Designing an antibody Fv against a thioredoxin-like protein

The target is a thioredoxin-like fold domain-containing protein from Candidatus Pelagibacteraceae.

Target sequence: MKTILLLFLLNNKTIAIELNSHTIGRENSAISIEIFSSFTCPYCAKLHLNILPDLIKKYTDTGRAKITLKDFPLDLAALNASKIEKCIPVKNKLKFHDTIYLQQSEWASGSSIEEINQKLKKISSDLGISNEIFNSCLNDPKNEEFVLQTRIEAQKKFNINATPTIVINNKNITEIIQSLLFLNI

Starting Fv, with heavy chain (HC) and light chain (LC) each numbered sequentially: VH: EVQLVQSGAEVKEPGSSVKVSCKASGGTLDEYYNSWVRQAPGQGLEWMGVIIPFFGDENYAQKFQGRVTITADESTTTVYMELSSLRSDDTALYYCARRSMAGTYGGPRGGAFIPWGQGTLVTVSS VL: AIRMTQSPSSLSASVGDRVTITCRASQSIFLFLNWYQQKPGKAPKVLIYGASNLASGVPSRFSGSGSGTDFTLTISRLQPEDFATYYCQQIFYTDGSFGGGTKVEIK

Co-folded model of the target and the binder:
């Protein structure tokens, strides 16, 4: 009893410490699910909005698995959204993901990167990020380096060439899971 | 605005290699998907591969995997396509073309191949 | 890789005709489809991007429709300069694959 409660508390603290990744569920879960996504990818929006809530309820709330949301930007618009996400307070990161995917067709449809950045700035402002913090976050070379390094490592390790990509316990299972998950959409 | 200028026509022996260049008149290569497309006489457009310098990625059509190499030189704003083990059915007009990485989802300019190079005729003698 | 099936491979039409060309993707590509016109000796020219958006300088007699797997290019009143070959292209992935083309010939 005491040991189980301690592990649960440590798992929650681990979530709060991971500033550059979003992990849902207990850190010591036996099953690790990694979802590599691009904020401009329509299938990533469907996965996040229509499927992820059920995965959380069925597998993470029950302690069976943890889910980590990983960046794999496919274009400059998605790269910039991922960079901004790094400056979102941890408690608001899931809300940022929800908003970005819910409004994907609106903000990602701009004719230039400048137009898209203005739309991202508005979304960020509505989530309490000042224009000054937005501009410094977007221009911070450490955020860009981190997102690109995450992408490079994922491609090398898991041979990722499309999004979303789902990795369970270090095995890329996307082809199997896409058929099962997207049949219910 | 920006033009893509390709190297001149080539006549090659079977089994040899060809390297075609594509120079951009300005800007950088790393804001674009830099693609190669070929067209055999009387045939359709065939996508060969892409280099994405900003992400450090390349991708090749399965048909050409192992025979095609696409490289980029940012200092000269030039993209190269090398095709090895040439055979007579590689006789084609080879185009370079680019697609913007900015504003590409649903946007007016981001999704299309603009501009195209003038094409380079490669003839493989039979 | 996404296979693009374009039909018909050729058609004969007269000036003033309504022409319809179809393109089918082997899996959903949402709206990530372009249409190109190519005349002999020239590089392809974009007509439609994102399934239905008319490119700058393209006459309004050209239109695109569809989403998912099934797409259509329509020329409402064929003009002499429209006798050309037309290609669809998916841009959902980085591979940019093309349909087989449709040659529009004068009747």
């Amino acid at each position: 009893m005491k040991t189980i409660l301690l592990l649960f508390l440590l798992n929650n603290k681990t979530i709060a410490i991971e500033l550059n990744s979003h992990t849902i569920g207990r850190e010591n879960s036996a099953i690790s699910i990694e979802i590599f996504s691009s904020f401009t990818c329509p299938y990533c929006a469907k996965l996040h909005l229509n499927i992820l809530p059920d995965l959380i309820k069925k597998y993470t709330d029950t302690g069976r698995a943890k889910i980590t949301l990983k960046d794999f930007p496919l274009d400059l618009a998605a790269l910039n959204a991922s960079k901004i996400e790094k400056c979102i307070p941890v408690k608001n990161k899931l809300k940022f993901h929800d908003t970005i995917y819910l409004q994907q067709s609106e903000w990602a449809s701009g004719s230039s990167i400048e137009e898209i950045n203005q739309k991202l700035k508005k979304i960020s402002s509505d989530l309490g990020i000042s224009n000054e913090i937005f501009n410094s976050c977007l221009n911070d070379p450490k955020n860009e380096e981190f997102v690109l390094q995450t992408r490079i490592e994922a491609q090398k390790k898991f041979n990722i060439n499309a999004t979303p990509t789902i990795v369970i316990n270090n095995k890329n299972i996307t082809e199997i899971i896409q058929s099962l998950l997207f049949l219910n959409i | 605005e920006v033009q893509l200028v390709q190297s001149g026509a080539e006549v090659k022996e079977p089994g040899s290699s060809v390297k075609v260049s594509c120079k951009a008149s300005g800007g950088t290569l790393d804001e674009y998907y830099n693609s190669w497309v070929r067209q055999a006489p009387g045939q359709g457009l065939e996508w060969m591969g892409v280099i994405i310098p900003f992400f450090g990625d390349e991708n090749y059509a399965q048909k050409f995997q192992g025979r095609v190499t696409i490289t980029a030189d940012e200092s000269t704003t030039t993209v190269y396509m090398e095709l090895s083990s040439l055979r007579s059915d590689d006789t084609a007009l080879y185009y370079c073309a680019r697609r913007s990485m900015a504003g590409t989802y649903g946007g007016p300019r981001g999704g299309a191949f603009i501009p195209w190079g003038q094409g380079t005729l490669v003839t493989v003698s039979s | 890789a996404i296979r693009m099936t374009q039909s018909p491979s050729s058609l004969s039409a007269s000036v003033g005709d309504r022409v319809t060309i179809t393109c089918r993707a082997s899996q959903s590509i949402f709206l990530f489809l372009n249409w190109y016109q190519q005349k002999p000796g020239k590089a392809p020219k974009v007509l439609i991007y994102g399934a239905s958006n008319l490119a700058s300088g393209v006459p309004s007699r050209f239109s695109g429709s569809g989403s998912g797997t099934d797409f259509t290019l329509t020329i409402s009143r064929l003009q002499p300069e429209d006798f050309a070959t037309y290609y669809c292209q998916q841009i959902f992935y980085t591979d940019g694959s093309f349909g087989g083309g449709t040659k529009v010939e004068i009747k």

All structures and outcomes here are computed predictions, not measurements, and real binding may differ.

1. The first mutant has F to N at HC position 54 and F to W at HC position 55. In CDR-H2, HC F54 rests on target L76, L79 and L148, while HC F55 covers target P73, L74, D75, L148 and R151. Which way does predicted affinity move? Result: Sharply downward. The model cannot place this mutant reliably. A polar amide and a bulkier ring may fit the leucine-rich patch poorly, though their effects cannot be separated.

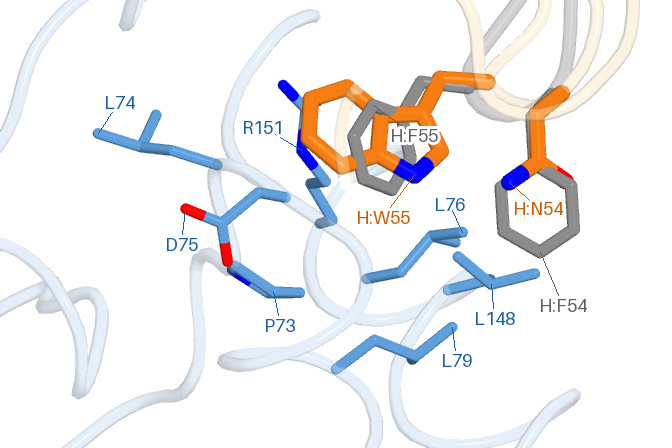
F to N at HC position 54 and F to W at 55, overlaid on the earlier pose near target L74, L76, L79 and L148, with old side chains gray, new ones orange and target residues blue. The close-ups each come from a single predicted structure, whose polar contacts are dashed; the text counts only contacts that most of the models share.

2. Next comes G to H at HC position 107, where the CDR-H3 glycine grazes target S109 and G110. What verdict describes the expected effect on binding? Result: None. Histidine hydrogen-bonds to the backbone of target G110 and S111 and leans on S111, but these bonds may merely replace ones to water. The starting design remains the incumbent.

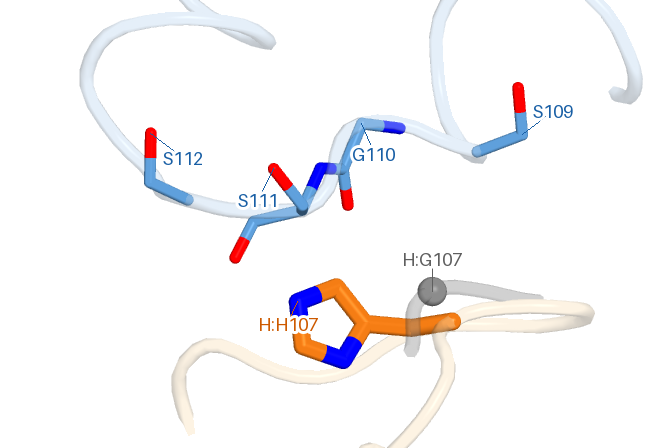
G to H at HC position 107, beside target S109 through S112.

3. This mutant pairs A to L at HC position 102 with D to I at LC position 95. The alanine just reaches target L76 and I113, and the aspartate has no lasting contact. Where is it predicted to land relative to the incumbent? Result: Above it, and both substitutions carry forward. HC L102 nestles against target S112, I113 and I116 and forms a backbone-to-backbone hydrogen bond with target A77. HC T104 and Y105 gain hydrogen bonds to target D75 and Q104, respectively. Better hydrophobic burial is a plausible cause, although neither substitution is tested alone.

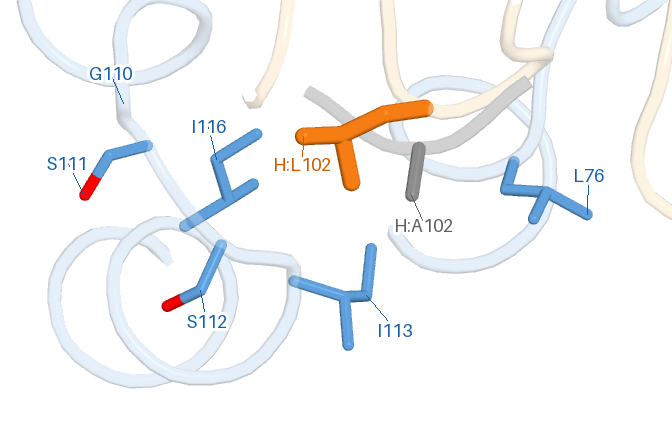
A to L at HC position 102, with target L76, S112, I113 and I116.

4. Take Y to M at HC position 105 with Y to V at LC position 93. HC Y105 hydrogen-bonds to target Q104 and lies along Q104, S105, A108 and S109; LC Y93 touches target C41 and A162. In which direction does affinity shift? Result: Downward; predicted affinity drops. Methionine finds no stable partner, valine keeps only target A162, and HC T104 loses its bond to target D75. New contacts from LC T94 and I95 to target N161 apparently cannot make up for the missing tyrosines.

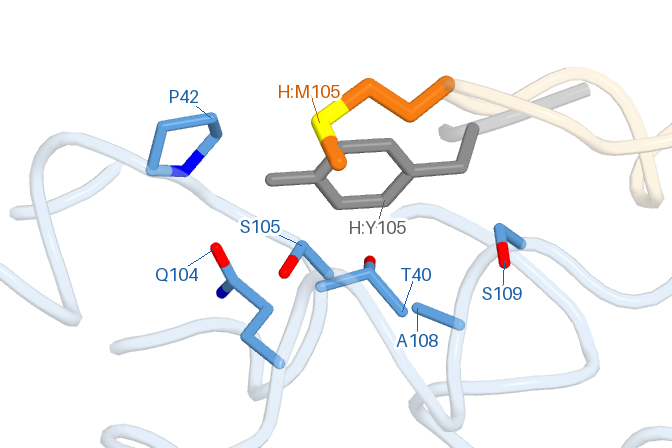
Y to M at HC position 105, near target Q104, S105, A108 and S109.

5. Now consider G to S at HC position 103, where glycine brushes target D75 and A77. What is the predicted consequence for binding? Result: Improvement. Serine hydrogen-bonds to the backbone of target A108, probably steadying the loop while taking up little room. This mutant becomes the incumbent.

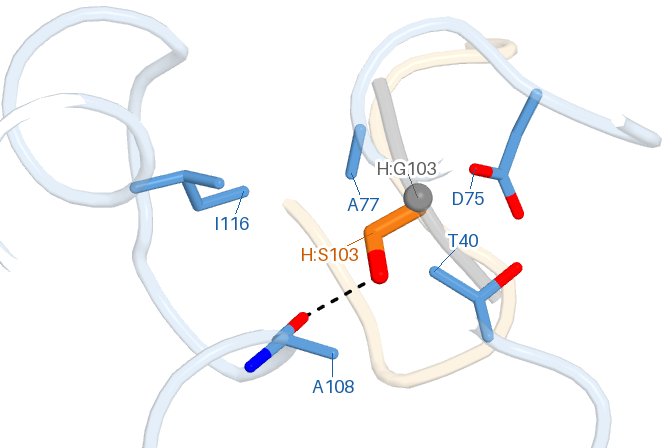
G to S at HC position 103, among target D75, A77 and A108.

6. Here F to Y at HC position 55 accompanies Y to R at HC position 105. The phenylalanine sits against target P73 through D75, L148 and R151, and the original tyrosine bonds to target Q104 and rests along its helix. Where does the mutant stand against the incumbent? Result: Far below it in the prediction. No trustworthy binding arrangement emerges, so contacts cannot explain the loss. Burying an added hydroxyl or a charge may be costly.

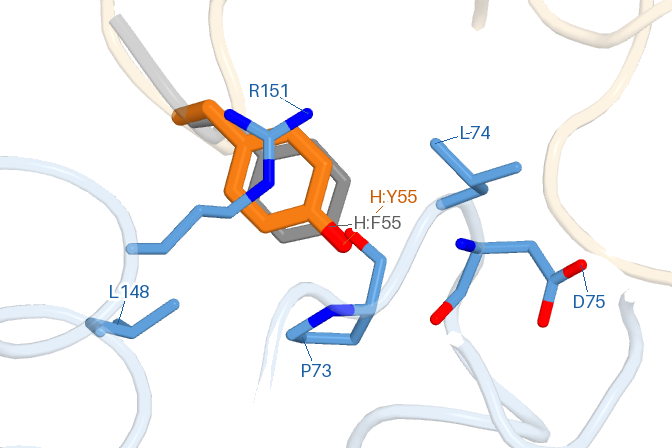
F to Y at HC position 55, overlaid on the earlier pose with target P73 through D75, L148 and R151.

7. This mutant combines Y to A at HC position 33 with Y to F at HC position 105. These tyrosines hydrogen-bond to the target L74 backbone and to target Q104, respectively. Which way is affinity expected to go? Result: Downward. Alanine has no persistent contact, and phenylalanine moves over to target T40, C41, P42 and L74. HC M101 also stops resting on target L76. Either lost hydroxyl may have helped position the loops.

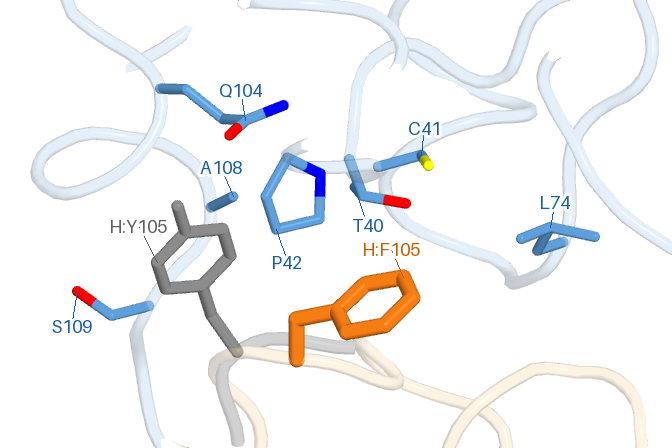
Y to F at HC position 105, with target T40 through P42, L74 and Q104.

8. Try T to D at HC position 104 with G to S at HC position 107. Threonine hydrogen-bonds to target T40 and D75, while glycine skims target G110 and S111. Which word sums up the modelled change in binding? Result: Decline, and a large one. Aspartate keeps a backbone hydrogen bond to target D75 but brings two negative charges together. Repulsion is the likely problem, though the serine, which bonds to the target G110 backbone, could contribute. LC Y93 also loses contact with target C41, L74 and T163.

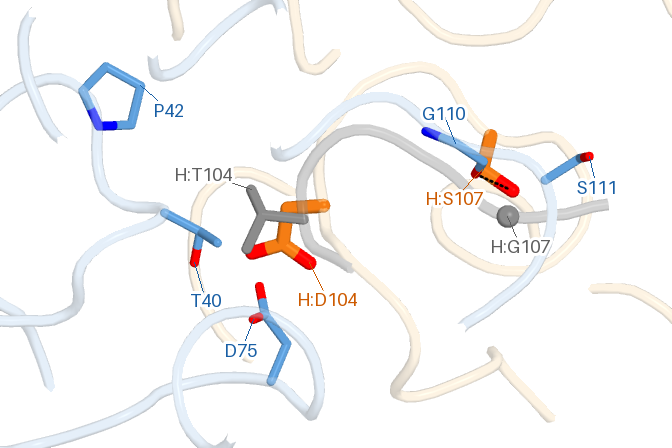
T to D at HC position 104 and G to S at 107, near target T40, D75, G110 and S111.

9. In CDR-L1, Q to L at LC position 27 joins F to Y at LC position 30. Glutamine lightly touches target Y43 and Q178; phenylalanine presses on target P42, Y43 and K46. Where does the prediction place this mutant relative to the incumbent? Result: On par, and neither substitution is kept. Leucine only grazes target Y43. Tyrosine loses target K46 but still covers P42 and Y43, suggesting that either ring can serve here.

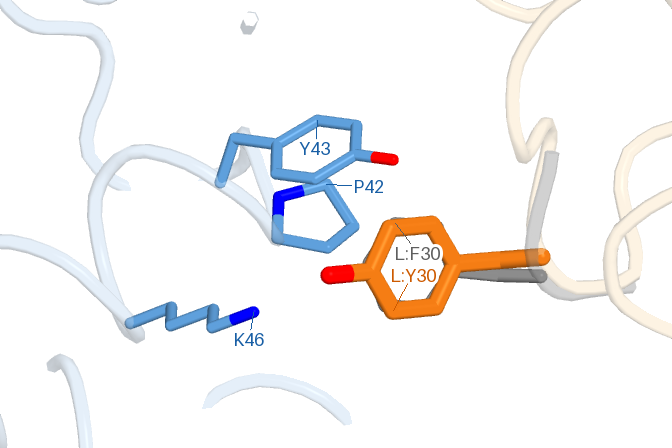
F to Y at LC position 30, beside target P42, Y43 and K46.

10. A lone substitution, F to L at HC position 54, replaces the ring lying on target L76, L79 and L148. In which direction does predicted affinity shift? Result: Neither; it is about unchanged, and the incumbent stays. Leucine makes only faint contact with the same residues, so snug aromatic packing seems dispensable here, at least with a hydrophobic replacement.

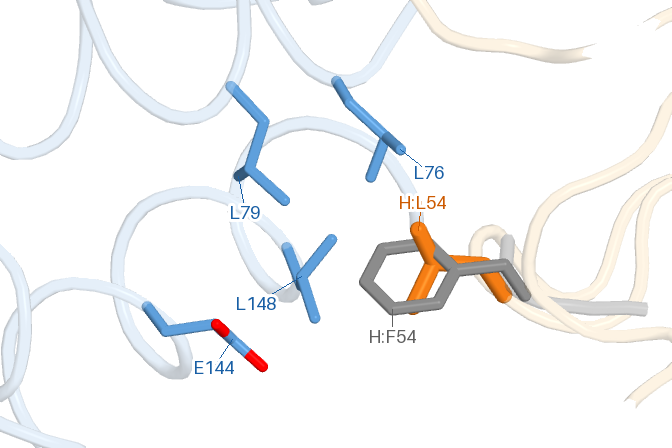
F to L at HC position 54, with target L76, L79, E144 and L148.

11. With S to F at HC position 103, a ring replaces the serine bonded to the target A108 backbone. What is the expected binding consequence? Result: Decline. Phenylalanine reaches target G110, S111 and I116, but the Fv shifts. HC L102 loses target I116, and HC Y105 leaves target Q104 for T40 and C41. The ring seems to make room by displacing its neighbors.

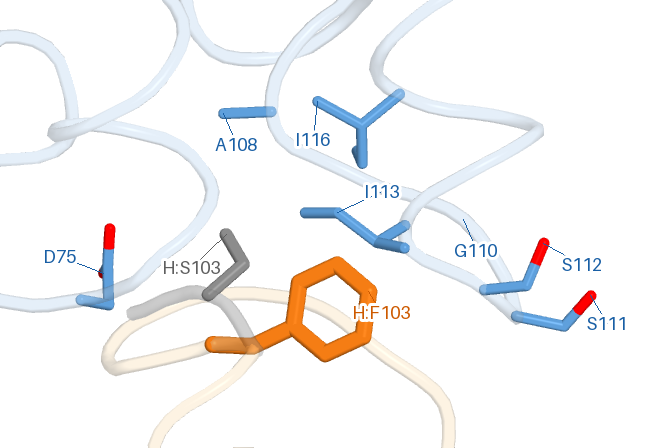
S to F at HC position 103, near target A108, G110, S111 and I116.

12. This mutant carries F to T at HC position 55 and F to L at LC position 92. The HC ring covers target P73 through D75, L148 and R151, and the LC ring meets target P42 and Y43. Where does it land against the incumbent? Result: Below it, as modelled. The Fv docks differently, with HC T55 on target P42 and LC L92 against target L76, A77, S112, I113 and I116. One or both rings probably help set the original orientation.

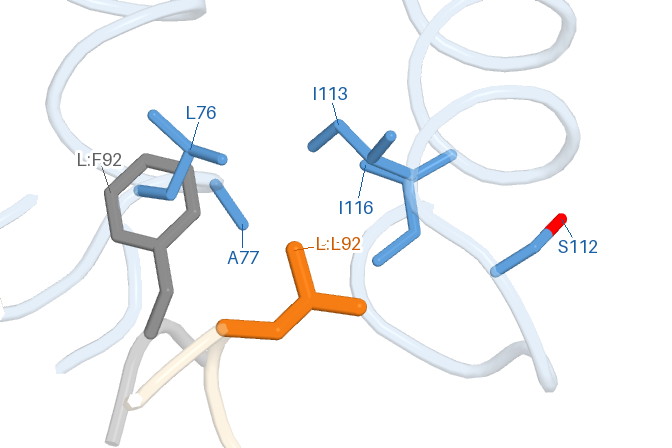
F to L at LC position 92, with the old binder overlaid on the new pose near target L76, A77, I113 and I116.

13. Consider S to D at HC position 103, which swaps the hydroxyl bonded to target A108 for a carboxylate. Which way does computed affinity move? Result: Steeply downward. Aspartate loses that bond and just brushes target D75. The Fv shifts, and HC L102 gives up its contacts with target A77, S112 and I116. A carboxylate cannot donate a hydrogen bond and may be repelled by target D75, which could unsettle the loop.

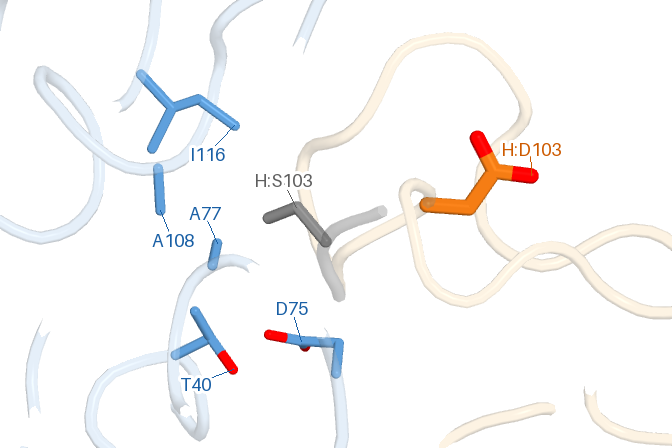
S to D at HC position 103, among target D75, A77, A108 and I116.

14. The substitution N to K at HC position 59 alters a residue in only glancing contact with target N161. What verdict captures the predicted effect on binding? Result: Decline, by a wide margin. The Fv shifts, lysine grazes target S109, and LC Y93 parts from target C41 and T163. Added length or charge may be responsible, but the sparse contacts do not explain so large a loss.

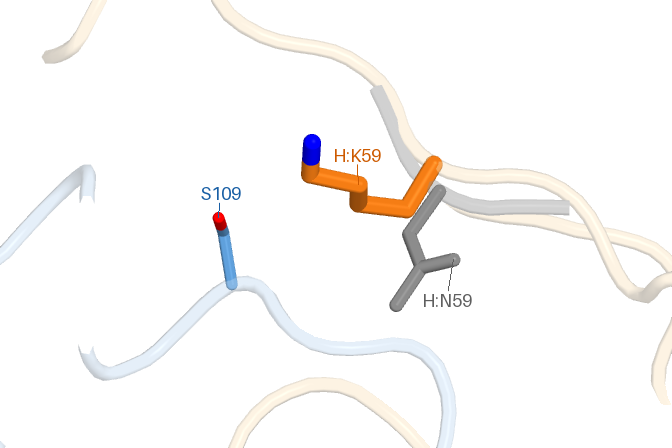
N to K at HC position 59, with the old binder overlaid on the new pose near target S109.

15. Now take T to Q at HC position 104. Threonine rests on target T40, hydrogen-bonds to T40 and D75, and also bonds to D75 through its backbone. Where is this mutant predicted to sit relative to the incumbent? Result: Above it, so it takes over. Glutamine retains only the backbone bond to target D75, and LC Y93 loses target T163. The contacts leave the gain unexplained, but suggest that threonine's side-chain bonds are not essential.

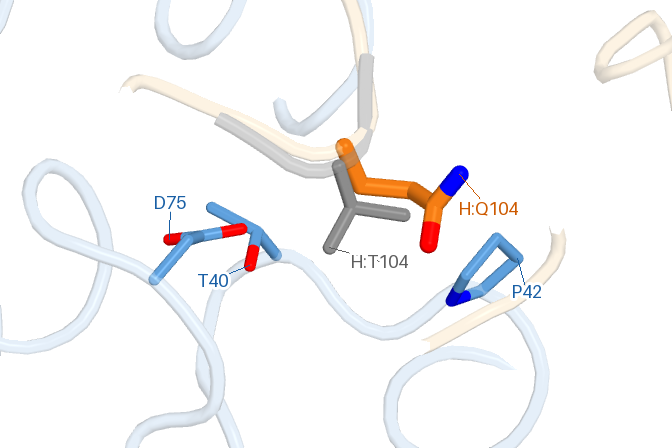
T to Q at HC position 104, beside target T40, P42 and D75.

16. Here F to A at HC position 55 comes with F to R at LC position 92. The former ring lies on target P73 through D75, L148 and R151, the latter on target P42 and Y43. In which direction is affinity expected to shift? Result: Far downward. The Fv moves, and alanine keeps only target R151. Arginine touches target Y43 and bonds to the T163 backbone, while HC Y105, HC G107 and LC S28 lose hydrogen bonds. Removing aromatic support probably loosens the wider interface, though neither substitution can be singled out.

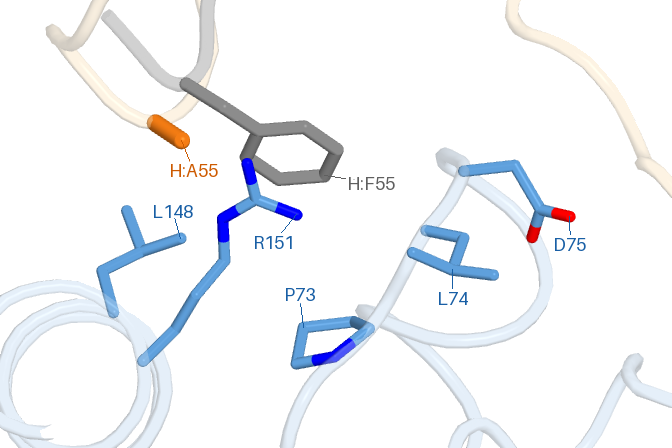
F to A at HC position 55, with target P73 through D75, L148 and R151.

17. With Y to T at HC position 105, a shorter hydroxyl-bearing residue replaces the tyrosine that bonds to target Q104 and lies against Q104, S105 and A108. What is the computed binding consequence? Result: Decline, and a severe one. Threonine bonds to the target A108 backbone instead. It likely lacks both the reach and the broad ring face that suit this helix.

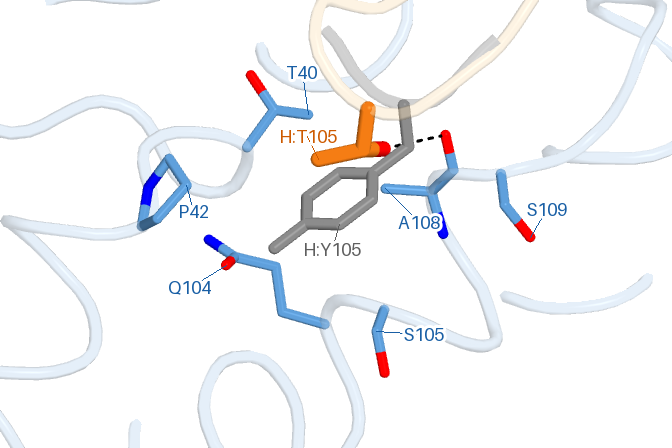
Y to T at HC position 105, near target Q104, S105, A108 and S109.

The best design overall is mutant 15, predicted to be far better than the start, with a confidently modelled interface. It carries A to L at HC position 102, G to S at HC position 103, T to Q at HC position 104 and D to I at LC position 95.

Final sequence: VH: EVQLVQSGAEVKEPGSSVKVSCKASGGTLDEYYNSWVRQAPGQGLEWMGVIIPFFGDENYAQKFQGRVTITADESTTTVYMELSSLRSDDTALYYCARRSMLSQYGGPRGGAFIPWGQGTLVTVSS VL: AIRMTQSPSSLSASVGDRVTITCRASQSIFLFLNWYQQKPGKAPKVLIYGASNLASGVPSRFSGSGSGTDFTLTISRLQPEDFATYYCQQIFYTIGSFGGGTKVEIK

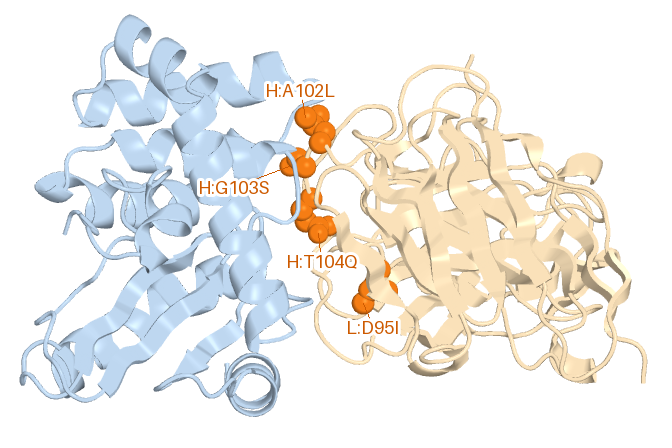
The whole final complex, with the target pale blue, the binder pale orange and side chains that differ from the start as orange spheres.

The predictions favor a CDR-H3 that combines backbone hydrogen bonds with well-fitted side chains. HC M101 and L102 pair with the backbone of target L76 and A77, and the hydrophobic leucine covers target I113 and I116. HC position 103 does best with serine, a small hydrogen-bond donor, position 104 with neutral glutamine, and position 105 with tyrosine reaching target Q104.

Around that loop, they favor keeping HC F55 on the target's P73 to D75 stretch, HC Y33 bonded to target L74, and LC F30, F32, F92 and Y93 around target C41 through Y43. Support for these comes from paired substitutions or contacts alone, and the salt bridge from HC D57 to target R151 is untested. Leucine is tolerated at HC position 54, histidine at HC position 107 and tyrosine at LC position 30. The predictions disfavor negative charge near target D75, a bulky ring at HC position 103, lysine at HC position 59, and new contacts gained by displacing the Fv.